The binder covered an exposed β-strand edge on a DUF922 domain-containing protein from an unclassified Mucilaginibacter, along with the neighboring helices and loops. It was a 66-residue minibinder whose first strand paired with that edge while its helix lay alongside. All structures and binding outcomes here were computed, not measured.

Target sequence: MKFSWVRMMCTVALCLLGISTVKAQQAYRQLTPNDFTGTIPAGSGMYVAYTSCSVSMNYQASPGRNGYYQLAFDVQLVMNRNKSWMNRKIINTPEMMAEVLRHEQGHYQLAYLMRQEMLSSLSQARYTANYQAQVNAIFSRVNEKYKQLNADYDDDTNHMLDRKQQDAWINWLNKEISQINSLAMNYRY

Starting binder: MPPRRIRVYRASLDSISFWVDEDDEDLRKRLEAQLAAFLRLLRRLGDDDDDGDDDDDDDVVEVEEE

Backbone model:
């Protein structure tokens, strides 16, 4: 029996009975110094990098059967290159650049996981006439979770200064990302 | 044609990093103490929305579809 979950999802797209559609997985990016194109603001002092990532979501809702609603989601991750910056006067060796990029990559990885969890959580819910409140609750919960994880990352790593914690966090993040990508590859085949 | 409201939700993860000597605890503590205020400033400067004074609001924006 080769009927895969992928084939079922393609068939389900023709049956819109309260089942939310799932958008394709967004490609994972490895950041480079060229991704930090923003102007360093006055007063930045000894701050060496600013990384801004955003997950944007919108949806369209339509009535379905039996008082349920069908929602179609568009969830996008953007690494905001023109808001993000590096202070090259302070980051002045290749070794320092590598450490800063490694740390900032972790913030991007958290945003990537946030987008994936946002899409998954929104797609798993069953929507009623109260769908706007249901969407709001899911969005707020995922947003709050990842804001806390993002703060925990900086707190645990002491802003990249704790190498042992930096290694532990990056290993965990790499594993989570790899699991998502592995599931997407298996689903497509 | 009449405008339609599209609710656009945005969740941002914004982070600032610093690099100080491990021995300079006083500088590190000062940068940590200033960090929250500086992040609020950076979010305000980089926000493309026209709600510029509403920095304690939710991450939900309603835009009219043209």
């Amino acid at each position: 029996m080769k009927f895969s979950w992928v084939r079922m999802m393609c068939t389900v797209a023709l049956c819109l009975l309260g089942i939310s559609t799932v958008k394709a997985q967004q490609a994972y990016r490895q950041l480079t110094p060229n991704d930090f194109t923003g102007t360093i603001p006055a007063g930045s002092g000894m701050y060496v990098a600013y990384t801004s990532c955003s997950v944007s979501m919108n949806y369209q809702a339509s009535p379905g059967r039996n008082g349920y609603y069908q929602l179609a989601f568009d969830v996008q991750l953007v690494m905001n290159r023109n808001k993000s910056w590096m202070n090259r006067k302070i980051i002045n060796t290749p070794e320092m650049m590598a450490e800063v990029l490694r740390h900032e990559q972790g913030h991007y990885q958290l945003a990537y996981l946030m987008r994936q969890e946002m899409l998954s959580s929104l797609s798993q819910a069953r929507y009623t006439a109260n769908y706007q409140a249901q969407v709001n609750a899911i969005f707020s919960r995922v947003n709050e979770k990842y804001k806390q994880l993002n703060a925990d990352y900086d707190d645990d790593t002491n802003h990249m200064l704790d190498r042992k914690q930096q290694d532990a966090w990056i290993n965990w993040l790499n594993k989570e990302i790899s699991q998502i990508n592995s599931l997407a590859m298996n689903y497509r085949y | 044609m009449p405008p339609r409201r599209i609710r656009v939700y945005r969740a941002s993860l914004d982070s600032i990093s610093f690099w100080v000597d491990e021995d300079d605890e006083d500088l590190r503590k000062r940068l940590e103490a200033q960090l929250a205020a500086f992040l609020r400033l950076l979010r305000r400067l980089g926000d493309d929305d026209d709600d510029g004074d509403d920095d304690d609001d939710d991450d939900v924006v309603e835009v009219e579809e043209e």

Each variant was built on the running best, initially this starting design, and all edits were in the binder.

## Variant 1

The edits were p.Tyr9Phe, p.Val20Tyr and p.Gln34Leu. Tyr9, on the pairing strand, lay against target Met57, Tyr59, Val135 and Phe139 and hydrogen-bonded to Asn136. Binder Val20 and Gln34 only grazed target Leu161 and Tyr47, respectively.

Predicted binding moved sharply downward, and no reliable pose emerged. Losing the tyrosine hydroxyl may have mattered, but the other edits could also have contributed.

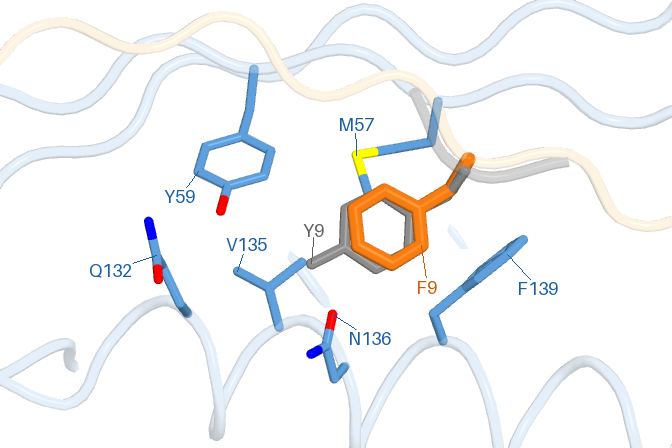
Binder p.Tyr9Phe near target Met57, Tyr59 and Asn136, with the old side chain gray, the new one orange and target residues blue. Only one of the repeated predictions is pictured each time, with dashes for its possible hydrogen bonds; only those that persist from model to model count as bonds in the text.

## Variant 2

Here p.Tyr9Ile came with p.Asp14Asn and p.Asp59Asn. Besides Tyr9's bond to target Asn136, this involved binder Asp14's hydrogen bond to target Ser52 and binder Asp59's to target Asn143.

This binder was predicted to underperform the running best by far and could not be placed confidently. Isoleucine lacks tyrosine's ring and reach, which was one possible cause.

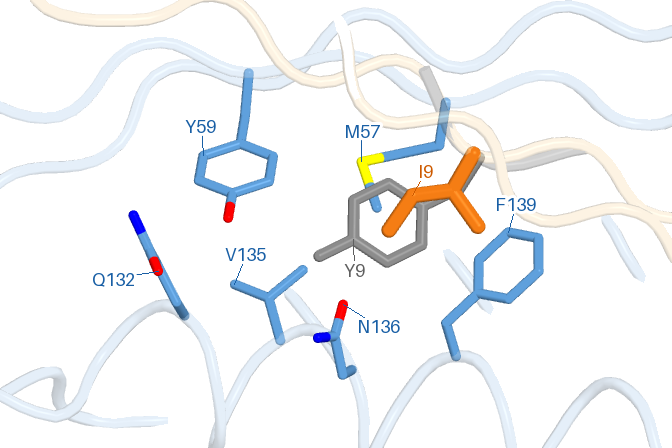
Binder p.Tyr9Ile beside target Tyr59, Asn136 and Phe139.

## Variant 3

This variant combined p.Leu13Phe, p.Ser15Asp and p.Glu22Ala. Leu13 sat among target Leu110, Ala111, Met114 and Tyr146. Binder Ser15 hydrogen-bonded to target His107, and binder Glu22 brushed target Leu161.

The prediction flagged affinity as far down, leaving the new contacts uncertain. Phenylalanine may have crowded the pocket, or aspartate may have buried a charge.

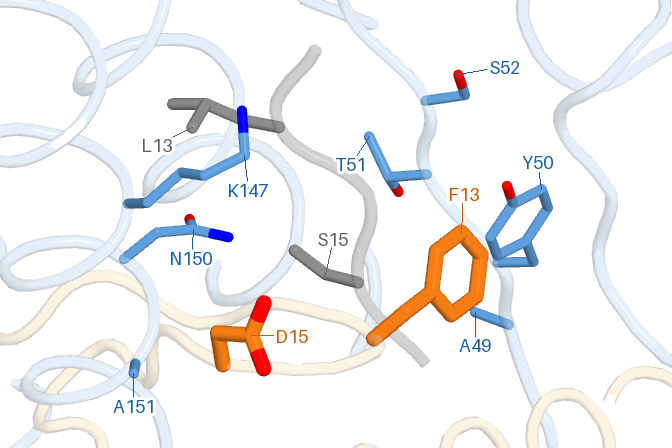
Binder p.Leu13Phe and p.Ser15Asp, overlaid on the earlier pose, near target Thr51, Lys147 and Asn150.

## Variant 4

Next came p.Arg7Ala and p.Trp19Lys. Arg7 scarcely reached the target, whereas Trp19, in the loop after the strand, rested on target Val48, Met96, Glu99 and Met160.

Modelled binding worsened greatly, with no dependable pose. Putting a charged chain in place of a broad ring on this mostly nonpolar patch seemed the likelier cause.

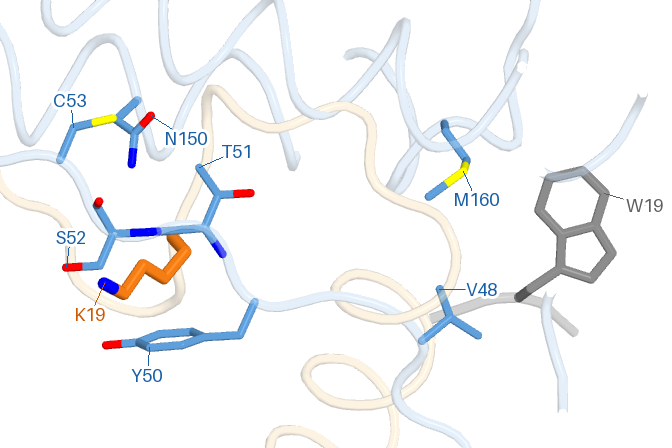
Binder p.Trp19Lys, overlaid on the earlier pose, with target Val48 and Met160.

## Variant 5

The helix received p.Phe38Leu and p.Gly46Asn. Phe38 had covered target Gly43, Ser44 and Tyr47, while binder Gly46 skimmed target Lys83.

The pair was computed to be roughly affinity-neutral and was not kept. Leu38 retained only target Tyr47, while Asn46 hydrogen-bonded to target Tyr50 and leaned on Lys83. Loss and gain may have cancelled.

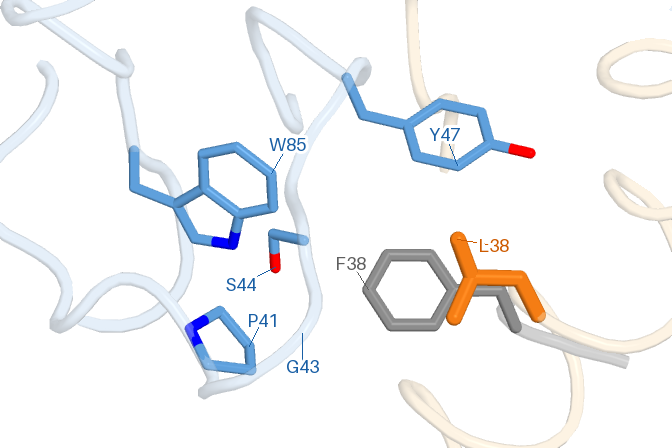
Binder p.Phe38Leu with target Gly43, Ser44 and Tyr47.

## Variant 6

The edits were p.Tyr9His, p.Ser15Gly and p.Arg28Asn. Tyr9 and Ser15 had hydrogen-bonded to target Asn136 and His107, and Arg28, on the binder's helix, just reached target Asn158 and Leu161.

The predicted direction for binding was downward, and the pose was unresolved. Histidine offers less nonpolar surface, and glycine removes a hydroxyl and loosens strands, so either could have contributed.

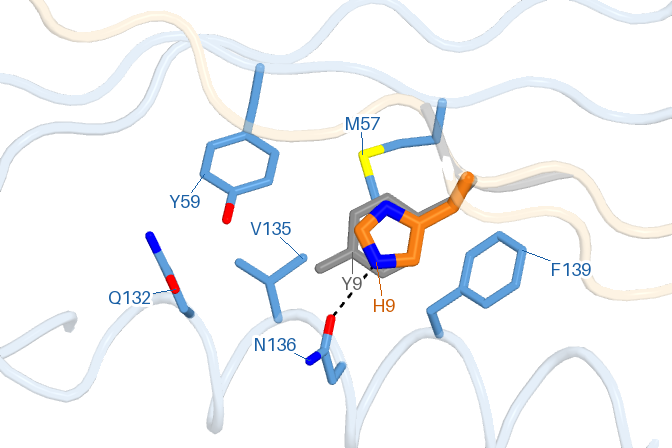
Binder p.Tyr9His among target Met57, Asn136 and Phe139.

## Variant 7

This set was p.Asp14Phe, p.Phe18Leu and p.Glu32Ile. Asp14 had touched target Tyr50 and Ser52, Phe18 lay on target Tyr47 and His159, and Glu32 grazed target Asn158 and His159.

The resulting binder was expected to underperform the running best. Without a trustworthy pose, contacts could not show which edit was responsible.

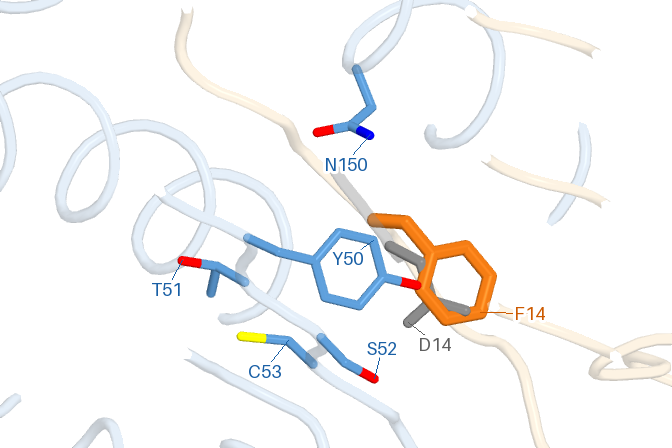
Binder p.Asp14Phe near target Tyr50 and Ser52.

## Variant 8

Here p.Arg10Ile and p.Asp59Met accompanied p.Gly46Asn. Arg10 had rested on target Ser54, Asp59 met target Phe139 and Asn143, and Gly46 was near target Lys83.

Predicted affinity came back essentially flat, so nothing was kept. Ile10 made only glancing contact, Met59 made no steady contact, and binder Tyr9 lost target Val135. However, Asn46 met target Lys83 and binder Asp58 took over the hydrogen bond to target Asn143, perhaps compensating.

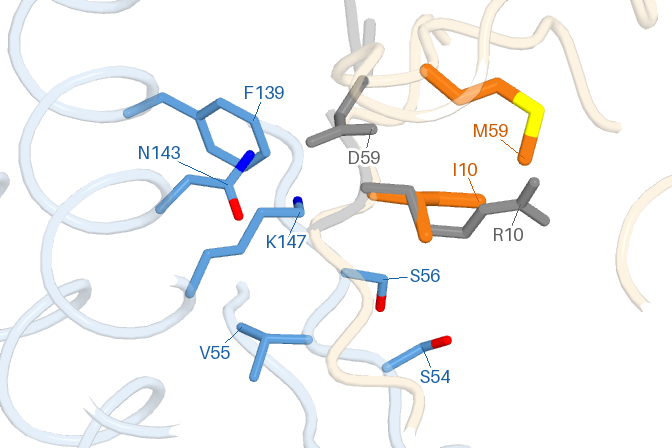
Binder p.Arg10Ile and p.Asp59Met with target Ser54, Phe139 and Asn143.

## Variant 9

This variant carried p.Ala11Leu, p.Leu13Ala and p.Arg28Glu. Ala11 had faced target Met114, Phe139 and Asn143, next to the pocket holding binder Leu13, while Arg28 was peripheral.

Computed binding worsened severely, and no convincing complex formed. Plausibly, leucine overfilled the small site while alanine left the larger one empty.

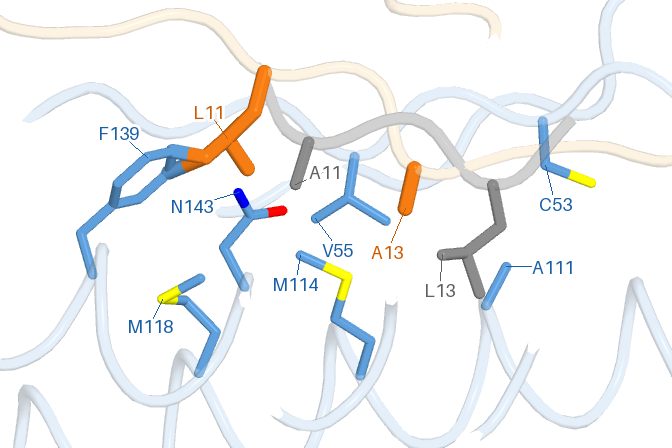
Binder p.Ala11Leu and p.Leu13Ala with target Ala111, Met114 and Phe139.

## Variant 10

The edits were p.Leu13Tyr, p.Gln34Phe and p.Asp47Tyr. Leu13 had filled the pocket by target Met114, while binder Gln34 and Asp47 lightly touched target Tyr47 and Lys83.

The set was predicted to be strongly affinity-reducing, with no reliable placement. A large ring with a polar tip probably suited that pocket poorly, although this edit was not isolated.

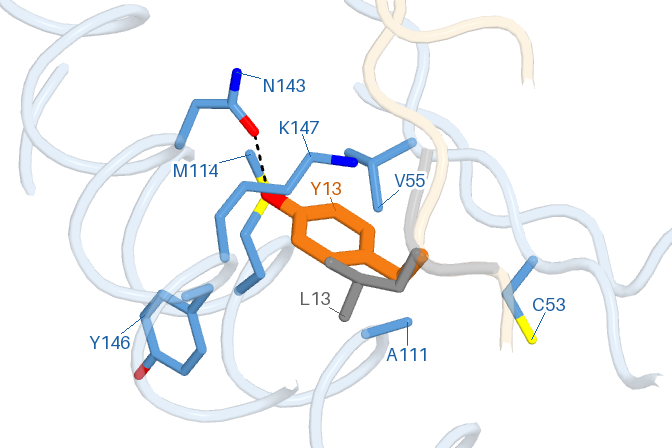
Binder p.Leu13Tyr among target Ala111, Met114 and Tyr146.

## Variant 11

The lone edit was p.Arg28Ile, where arginine had only skirted target Asn158 and Leu161.

Predicted binding moved upward, making this the running best. Ile28 settled against target Leu161, and binder Glu32 gained contact with target His159. A compact nonpolar side chain probably complemented that leucine better than a flexible charged one. The earlier asparagine and glutamate here were both polar, but their companion edits prevented a clean comparison.

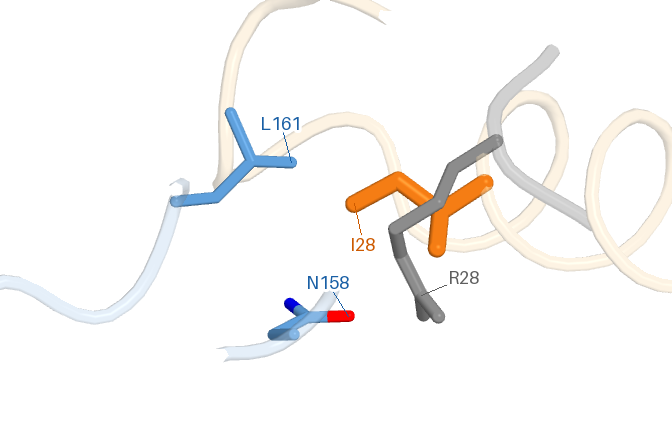
Binder p.Arg28Ile beside target Asn158 and Leu161.

## Variant 12

Next were p.Ser12Ile and p.Leu42Ile. Ser12 had hydrogen-bonded to target Ser54 and, through backbone, Lys147. On the binder's helix, Leu42 touched target Pro41, Tyr50 and Trp85.

This binder was predicted to outbind the running best, and both edits were carried forward. Ile12 only brushed the target, and Ile42 kept just target Tyr50. Binder Asp14 traded its hydrogen bond to target Ser52 for a backbone one to Asn150. These contacts did not readily explain the gain, though isoleucine's preference for strands may have helped.

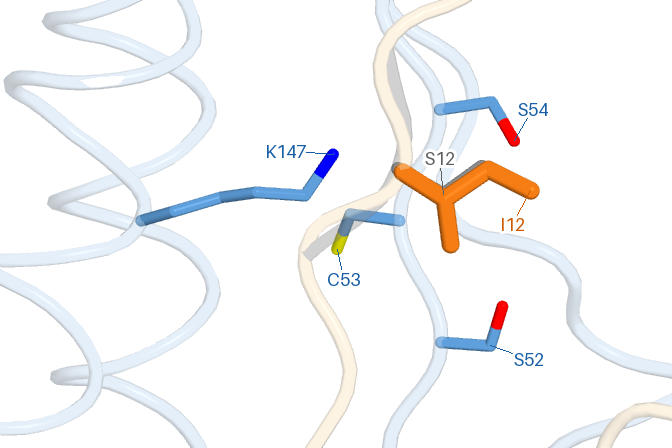
Binder p.Ser12Ile near target Ser52, Ser54 and Lys147.

## Variant 13

This variant joined p.Ser15Gln, p.Glu22Asp and p.Glu32Leu. Ser15 had paired with target Thr51 and bonded to His107. Binder Glu22 lay on target Leu161, and Glu32 was marginally touching target Asn158 and His159.

Modelled affinity was flagged as steeply down, with no settled pose. Glutamine may have been too long for serine's niche. The losses in variants carrying aspartate or glycine there also fitted a need for a small hydroxyl-bearing residue.

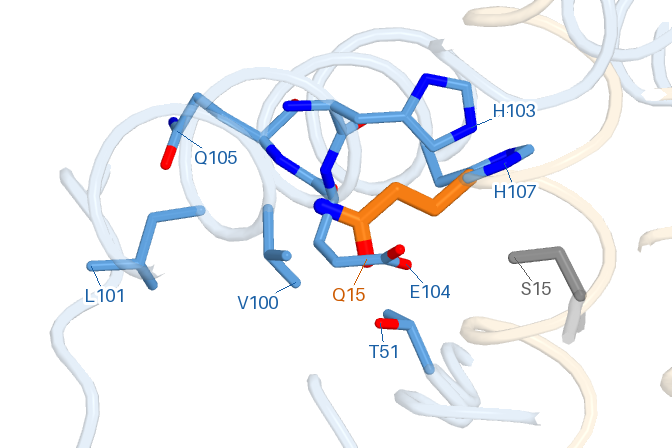
Binder p.Ser15Gln, overlaid on the earlier pose, near target Thr51, Glu104 and His107.

## Variant 14

Here p.Phe18Leu was paired with p.Val61Phe. Phe18 had contacted target Tyr47 and His159, while Val61, on the binder's second strand, had no lasting target contact.

Binding was predicted to worsen greatly. Yet Leu18 kept both partners, and new backbone hydrogen bonds reached target His159 and Met46. Binder Trp19 lost target Glu99, and binder Phe38 lost target Gly43. These shifts hardly explained so large a drop, and neither edit could be singled out.

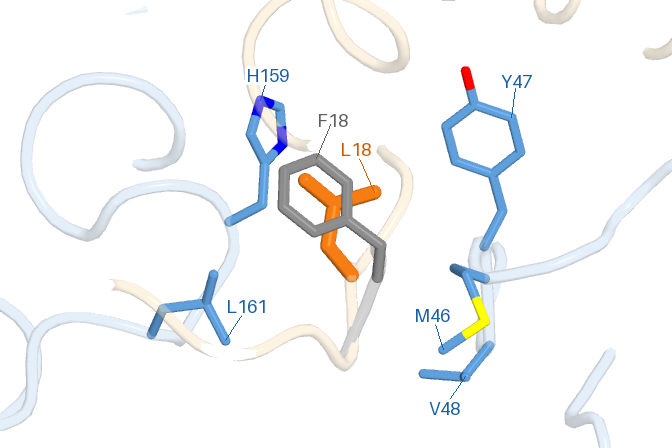
Binder p.Phe18Leu with target Tyr47 and His159.

## Variant 15

The edits were p.Tyr9Met and p.Trp19Tyr. At opposite ends of the strand, Tyr9 had engaged target Tyr59 and Asn136, and Trp19 covered the patch around target Met96 and Met160.

The prediction marked the pair as strongly affinity-reducing. Met9 lost target Tyr59 and the Asn136 hydrogen bond, while Tyr19 kept the same partners with a smaller ring. Those changes apparently outweighed a new hydrogen bond from binder Arg10 to target Ser56 and a salt bridge from binder Asp50 to target Lys83.

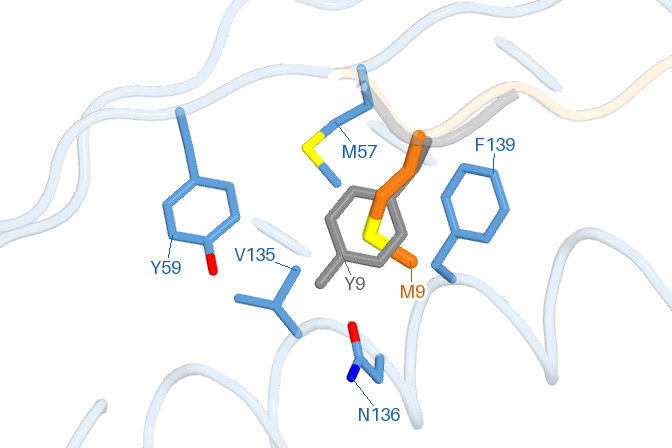
Binder p.Tyr9Met beside target Met57, Tyr59 and Asn136.

## Variant 16

This set was p.Ile16Val, p.Asp26Glu and p.Gly46Asn. Ile16 had rested on target Tyr47 and Trp85, Asp26 had no steady target partner, and Gly46 grazed target Lys83.

Computed binding went upward, and all three edits were kept. Val16 added contact with target Tyr50, while Asn46 hydrogen-bonded to that tyrosine and met target Lys83. Binder Ser15 gained a hydrogen bond to target Asp154, and binder Tyr9 and Phe38 picked up target Val135 and Pro41, respectively. Because Asn46 had appeared in two neutral variants, the smaller valine may have helped the binder seat closer, but no edit was isolated.

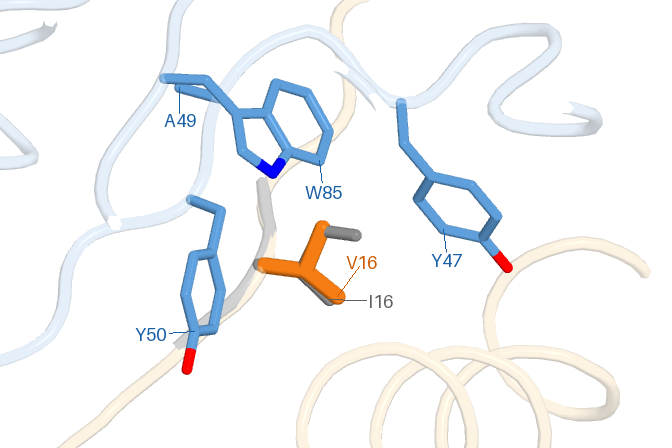
Binder p.Ile16Val among target Tyr47, Tyr50 and Trp85.

## What the predictions favored

Variant 16 was the overall best, carrying p.Ser12Ile, p.Ile16Val, p.Asp26Glu, p.Arg28Ile, p.Leu42Ile and p.Gly46Asn. Its interface was modelled confidently, and its predicted binding was far better than the starting design's.

Final binder: MPPRRIRVYRAILDSVSFWVDEDDEELIKRLEAQLAAFLRLIRRLNDDDDDGDDDDDDDVVEVEEE

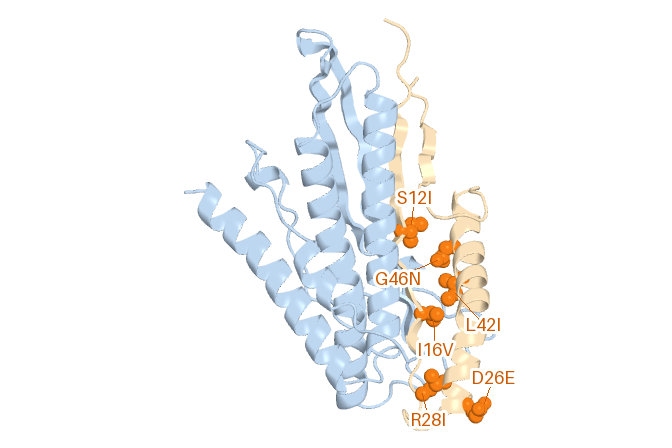
The whole final complex, with the target pale blue, the binder pale orange and side chains that differ from the start as orange spheres.

The predictions favored a binder strand paired, backbone to backbone, along target Val48 to Met57. On the binder, that meant a hydrogen-bonding aromatic at Tyr9, a small side chain at Ala11, a medium aliphatic one at Leu13, and large rings at Phe18 and Trp19. Small hydroxyls at binder Ser15 and the untested Ser17 served target His107 and Glu104.

Predicted gains came around that core, with β-branched nonpolar residues at binder positions 12, 16, 28 and 42 and asparagine at 46, though only Ile28 was tested alone. With the caveat that every loss involved several edits, the predictions argued against replacing binder Tyr9, resizing positions 11, 13 or 15, putting charge at 15 or 19, or shrinking the aromatics at 18 and 19.